# Fitting a minibinder to an ArsR-type helix-turn-helix protein

A proline presents its rigid ring from a helix of the target, with small serines close by. The target is an HTH arsR-type domain-containing protein from Hyphomicrobiales, and the binder is a helical protein of 73 residues.

Target sequence: MKQLFHPEIEDVLPADVFAALGDPIRLGILVSLADCDEVDKARCGAFTELASPSLLSYHFAKLREAGITRSRAEGTVRFLSIRRDEFERRFPGLLDSVIETARRDPSVPRIKIDV

Starting binder: MLEEMRREFRIVAAIDPDDVYMVIEFYGKLLGLTPEEIEEIGRAYSEFMKRLNPQEAVELTFEKVLEVLRRKS

At the start, the binder's first helix lies against target Pro53, Ser54, Ser57 and Tyr58. Its second helix sets Met22 among target Cys44, Gly45, Thr48, Pro53, Leu56 and Phe60, flanked by salt bridges to target Arg43 and Arg78.

Every structure and effect on binding here is computed, not measured. Each candidate makes changes to the working design, the best binder so far.

## Candidate 1

What does Asp18Tyr + Met22Phe + Phe26Gly do to the starting binder?

Prediction: A much weaker binder is expected. Tyr18 gains packing and a backbone hydrogen bond but gives up the salt bridge to target Arg78. Phe22 loses methionine's contacts with target Thr48, Pro53 and Leu56, while Gly26 only grazes Thr48. Uncovering that patch may outweigh the gains.

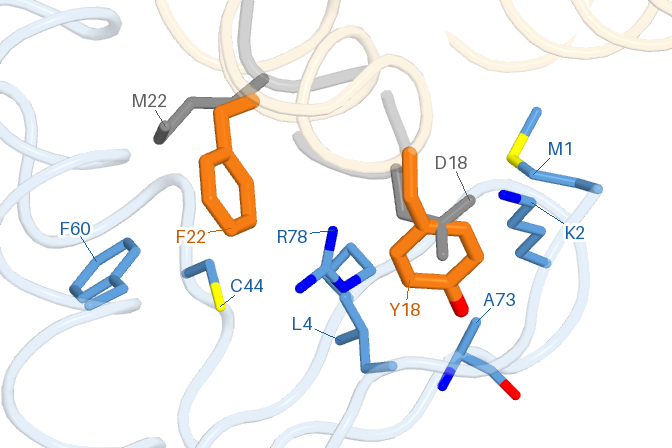
Met22Phe and Asp18Tyr near target Met1, Cys44, Phe60 and Arg78, with old side chains gray, new ones orange and target residues blue. Only one of the repeated predictions is pictured each time, with dashes for its possible hydrogen bonds; some don't hold up in repeat predictions, and the text doesn't count them.

## Candidate 2

How does Asp18Trp fare?

Prediction: This is expected to be a stronger binder, and it becomes the working design. Trp18 loses the salt bridge but still rests against target Met1 and Arg78, adding contact with Ala73 and a hydrogen bond to the Lys2 backbone. Binder Met49 also meets target Met1. The broad indole ring seems to repay the lost charge pair.

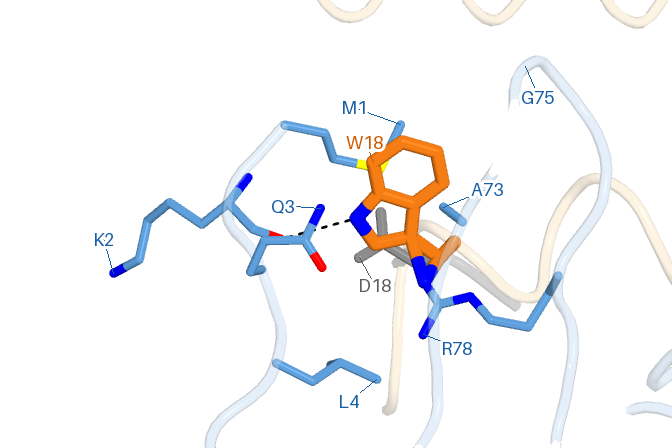
Asp18Trp beside target Met1, Lys2, Ala73 and Arg78.

## Candidate 3

What follows from Ile15Val + Tyr21Gly + Met49Phe?

Prediction: The trio is expected to make a much weaker binder. Val15 no longer reaches target Tyr58, Gly21 leaves target Met1 and Thr76, and Phe49 also lets go of Met1. Although binder Trp18 gains contacts, all three helices lose packing, which probably explains the drop.

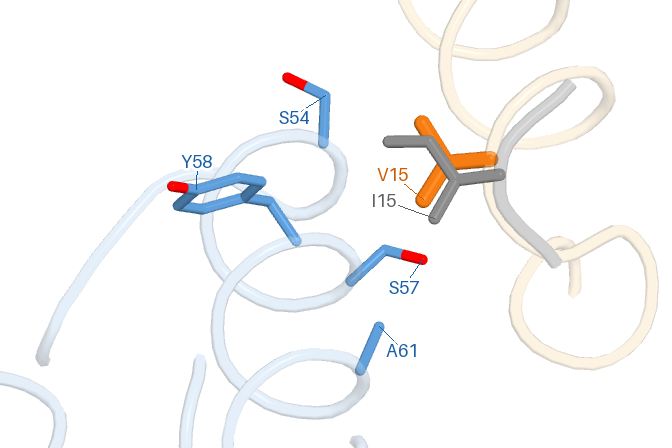
Ile15Val near target Ser54, Ser57 and Tyr58.

## Candidate 4

What is the effect of Phe26Leu?

Prediction: Expect a weaker binder. Leucine meets the same target residues, Thr48 and Pro53. Binder Val23 gains packing on that proline, while binder Glu8 and Val12 lose some on target Ser54 and Ser57. A flat ring of phenylalanine's size may fit here better than a branched chain.

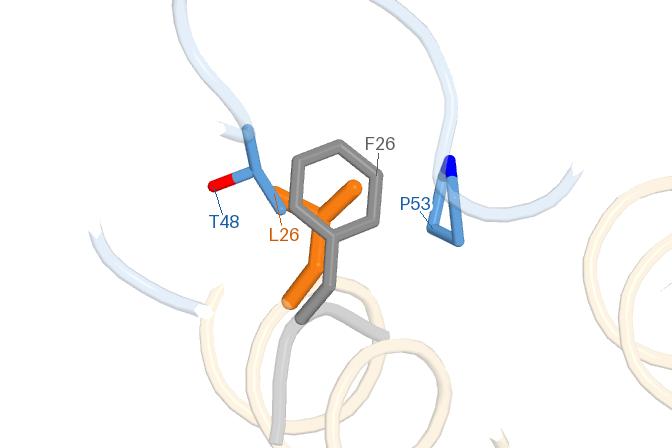
Phe26Leu beside target Thr48 and Pro53.

## Candidate 5

How does Ile15Leu + Tyr21His + Glu25Asn compare with the working design?

Prediction: It is expected to be the weaker binder. Leu15 only brushes target Ser57 and Tyr58, and His21 keeps target Thr76 but loses Met1. Neutral Asn25 cannot sustain the salt bridge to target Arg43. Any of these losses could contribute.

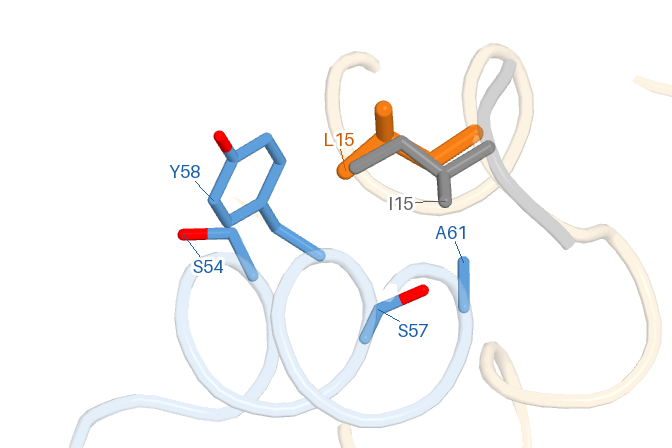
Ile15Leu alongside target Ser54, Ser57 and Tyr58.

## Candidate 6

What happens with Met22Asn?

Prediction: The expected result is a weaker binder. Methionine nestles among target Cys44, Thr48, Pro53, Leu56 and Phe60, whereas asparagine makes only glancing contact with part of this patch. Binder Trp18 also loses its hydrogen bond to target Lys2. A short, polar amide is probably a poor match for this largely nonpolar surface.

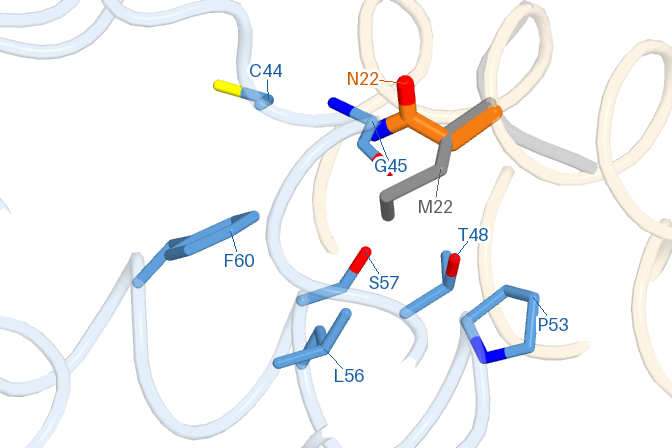
Met22Asn among target Cys44, Thr48, Pro53, Leu56 and Phe60.

## Candidate 7

Where does Ile15Val + Val23Ser + Phe26Trp lead?

Prediction: This candidate is expected to be a far weaker binder. Beforehand, Ile15 lies on target Ser57 and Tyr58, Val23 skims target Pro53, and Phe26 covers target Thr48 and Pro53. The changed binder cannot be placed reliably, so no new contacts are available to explain the result.

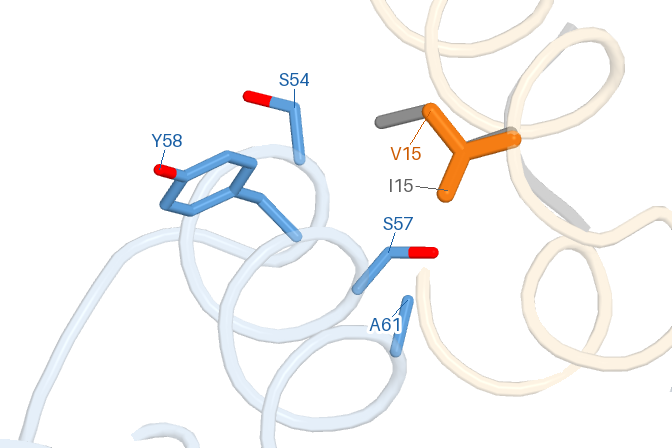
Ile15Val with target Ser54, Ser57, Tyr58 and Ala61.

## Candidate 8

What comes of Asp16Asn + Val23Ala + Phe26His?

Prediction: A stronger binder is expected, and all three changes join the working design. His26 keeps the ring's packing on target Thr48 and Pro53 and adds a hydrogen bond to Thr48. Ala23 settles against the proline that valine only skimmed. These gains may outweigh some lost packing along the first helix and the loss of binder Asp16's salt bridge, by now made with target Arg78. No single change can take the credit.

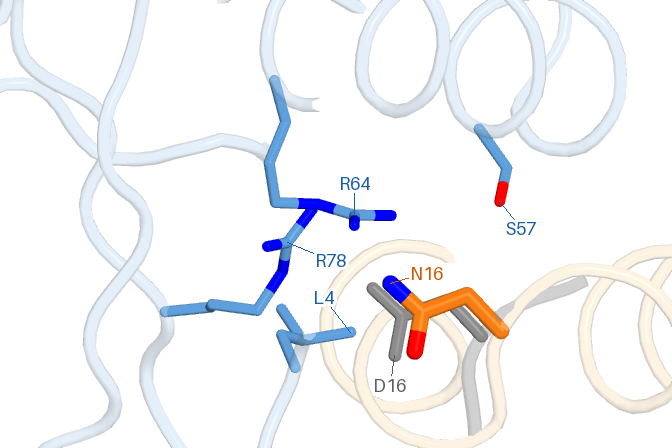
Asp16Asn near target Leu4, Ser57, Arg64 and Arg78.

## Candidate 9

How does the binder respond to Tyr27Ile?

Prediction: It is expected to become a much weaker binder. Tyrosine lies against target Pro53, while isoleucine finds no lasting contact. Aromatic rings often pair well with proline, and the shorter, branched side chain probably lacks the reach.

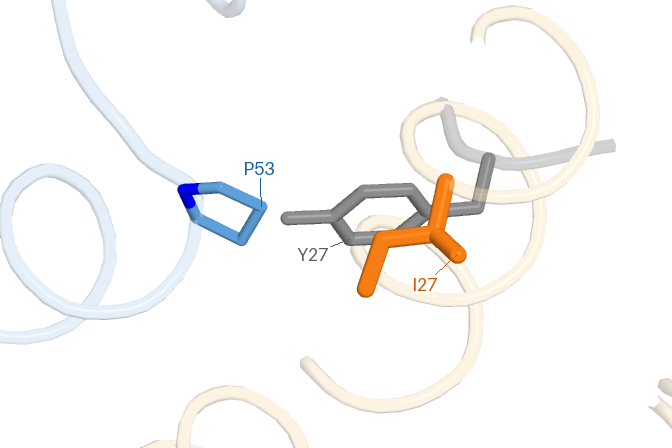
Tyr27Ile beside target Pro53.

## Candidate 10

What does Ala14Glu + Arg43Glu + Ser46Asp do?

Prediction: The set is expected to give a stronger binder and is carried forward. Binder position 14 has no steady contact before or after, position 43 still grazes target Thr76, and position 46 loses its faint touch there. These contacts do not explain the gain, though added negative charge may suit the site's arginines. Elsewhere, binder Ile15 gains target Ser54 and binder Trp18 gains target Arg72, while binder Pro17 and Tyr27 lose their packing.

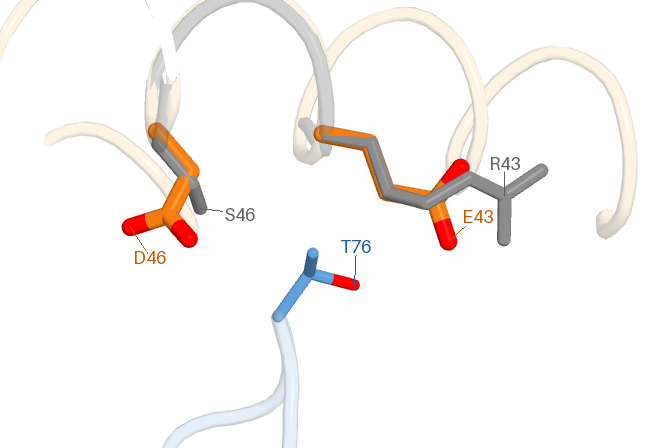
Binder changes Arg43Glu and Ser46Asp near target Thr76.

## Candidate 11

How does Asn16Phe + Glu25Tyr + Gly42Ser turn out?

Prediction: Expect a far weaker binder. The new side chains settle against target Leu4, Gly45 and Thr76, respectively. However, Tyr25 gives up the salt bridge to target Arg43, and the backbone hydrogen bond between binder Trp18 and target Arg78 disappears. The added packing apparently cannot replace these polar links.

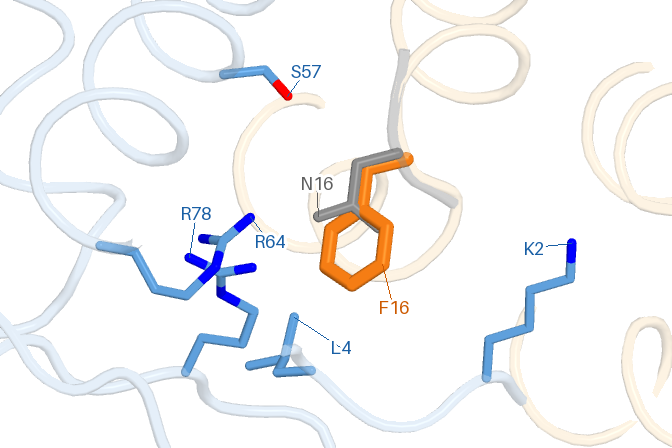
Asn16Phe among target Leu4, Ser57, Arg64 and Arg78.

## Candidate 12

What results from Ile15Glu + Trp18Ile + Tyr21Glu?

Prediction: Together they are expected to yield a much weaker binder. Ile18 loses tryptophan's reach to target Ser71, Arg72 and Ala73, along with the backbone hydrogen bond to Arg78. Binder Glu21 retains only target Thr76, and binder Glu15 scarcely meets the helix that isoleucine leaned on. Negative charge seems unhelpful where it displaces packing, although the effects cannot be separated.

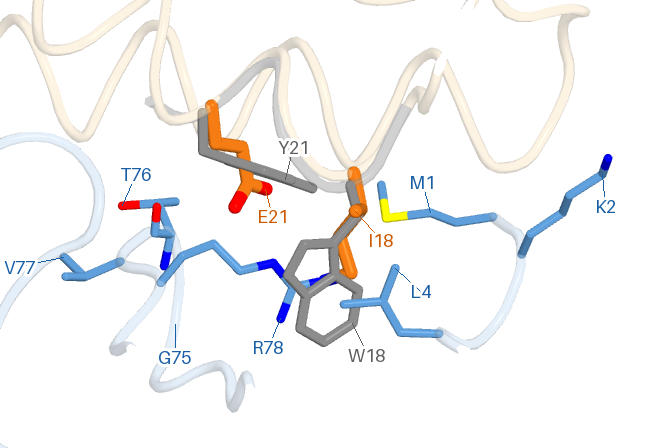
Trp18Ile and Tyr21Glu near target Met1, Leu4, Thr76 and Arg78.

## Candidate 13

What is the outcome of Asp19Ser?

Prediction: A much weaker binder is expected. Serine still forms a hydrogen bond to target Ser57 but lacks aspartate's close packing against it. The longer, charged carboxylate may offer both a snugger fit and a better hydrogen bond.

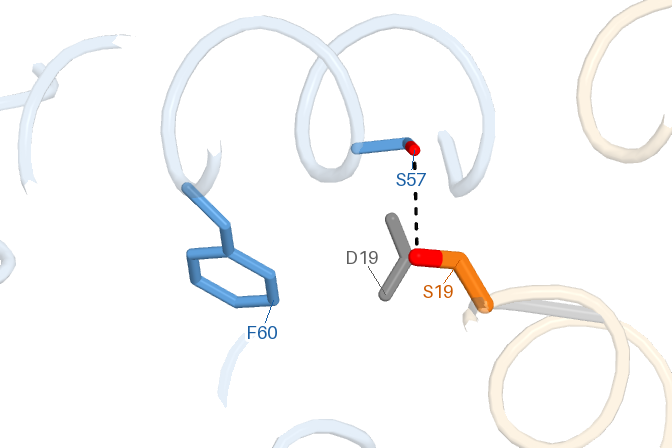
Asp19Ser beside target Ser57 and Phe60.

## Candidate 14

How does Ile15Asn + Met22Phe + Glu39Thr fare?

Prediction: This is expected to be a far weaker binder. It sits differently on the target: Phe22 meets target Leu4 and Arg78, away from methionine's patch around Leu56 and Phe60. Binder Asn15 leaves target Ser54 and Ser57 to graze Thr76, while binder position 39 shifts its light touch from target Thr76 to Tyr58. As in candidate 1, a rigid ring may not fit where methionine does, but neither candidate isolates that change.

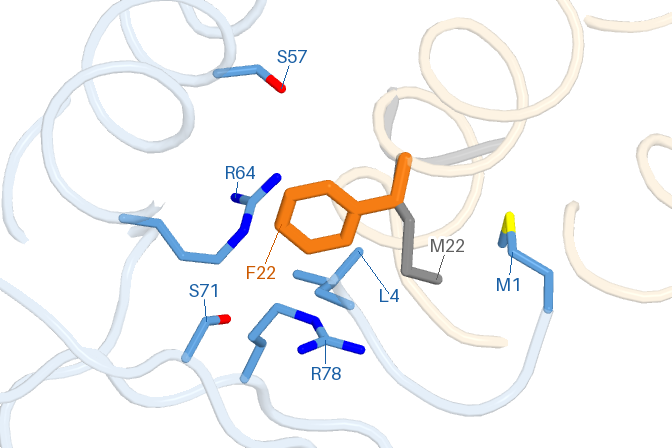
Met22Phe near target Met1, Leu4 and Arg78, with the old binder laid onto the new pose.

## Candidate 15

What follows from Glu8Gln + Asn16Thr + Glu43Leu?

Prediction: The combination is expected to be a weaker binder. Gln8 preserves the hydrogen bonding to target Ser54, and Thr16 stays at the margin of the interface. Binder Leu43 and Tyr27 even gain packing, on target Thr76 and Pro53. The contacts give no clear cause, though removing negative charge may matter.

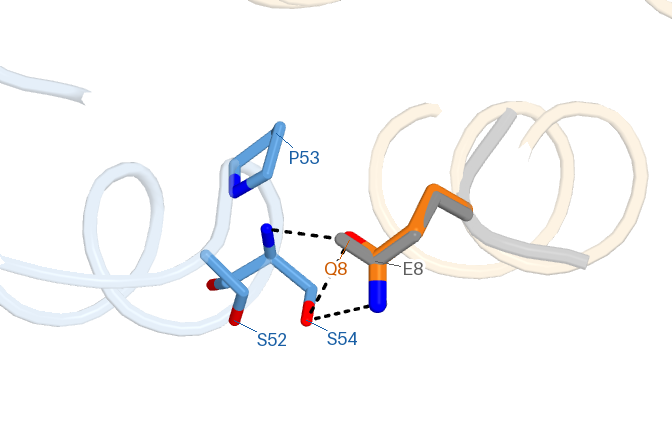
Glu8Gln beside target Ser52, Pro53 and Ser54.

## Candidate 16

What happens with Asn16Asp + Trp18Tyr + Glu47Asp?

Prediction: The expectation is a much weaker binder. Asp16 regains target Leu4 and the salt bridge to target Arg78, and position 47 stays out of contact. Tyr18 loses tryptophan's contacts with target Leu4, Ser71 and Arg72 and the backbone hydrogen bond to Arg78. The smaller ring is a plausible cause, although binder Ile15 and Tyr21 also lose packing.

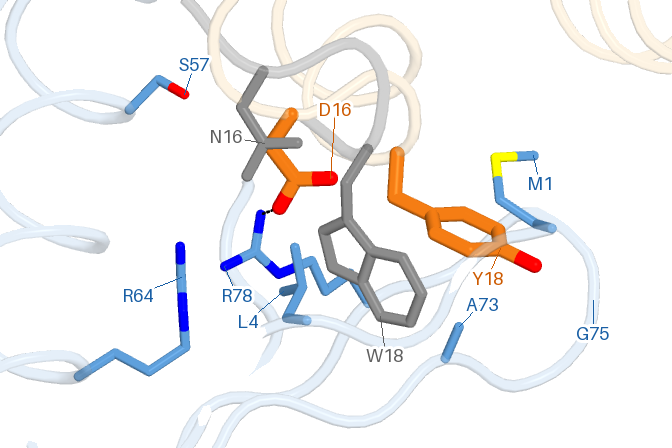
Trp18Tyr and Asn16Asp among target Met1, Leu4, Ala73 and Arg78.

## The final design

Candidate 10 is the best overall and is expected to be a much stronger binder than the starting design, with a confidently modelled interface. It carries Ala14Glu + Asp16Asn + Asp18Trp + Val23Ala + Phe26His + Arg43Glu + Ser46Asp.

Final binder: MLEEMRREFRIVAEINPWDVYMAIEHYGKLLGLTPEEIEEIGEAYDEFMKRLNPQEAVELTFEKVLEVLRRKS

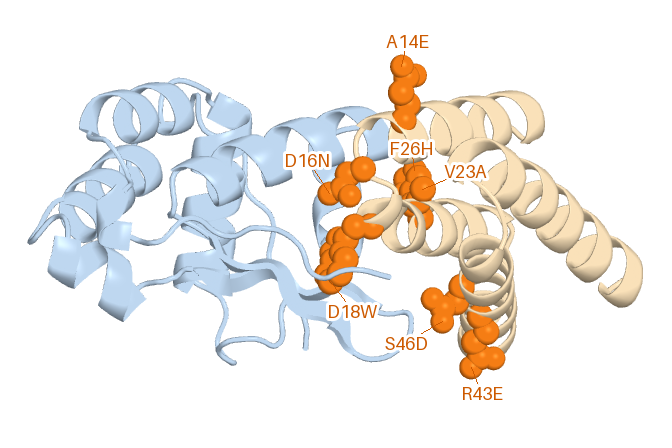
The final complex, with the target pale blue, the binder pale orange and side chains that differ from the start as orange spheres.

## What this target wants

The predictions favor an interface carried by the binder's second helix. Position 18 does best with tryptophan, spread across target Met1, Leu4 and the strands bearing Ala73 and Arg78. Position 19 favors aspartate against target Ser57, and position 22 favors flexible, nonpolar methionine reaching target Leu56 and Phe60.

Around target Pro53, the favored arrangement is a modest ring at binder position 26, with His26 and Ala23 succeeding as part of one set. Binder Tyr27 is preferred to isoleucine, although its packing on the proline does not persist in the final model.

Support comes from binder Glu8, Ile11, Val12 and Ile15 around target Ser54, binder Tyr21, Tyr45 and Met49 on target Met1, and binder Glu25 paired with target Arg43. Acidic residues at the edge of the interface may also help.

The predictions discourage shrinking Asp19 to serine, putting a short polar residue at 22, or swapping the rings at 26 and 27 for branched chains. Less directly, since the changes came in groups, they argue against replacing binder Ile15, Trp18, Tyr21 or Glu25, and against phenylalanine at 22.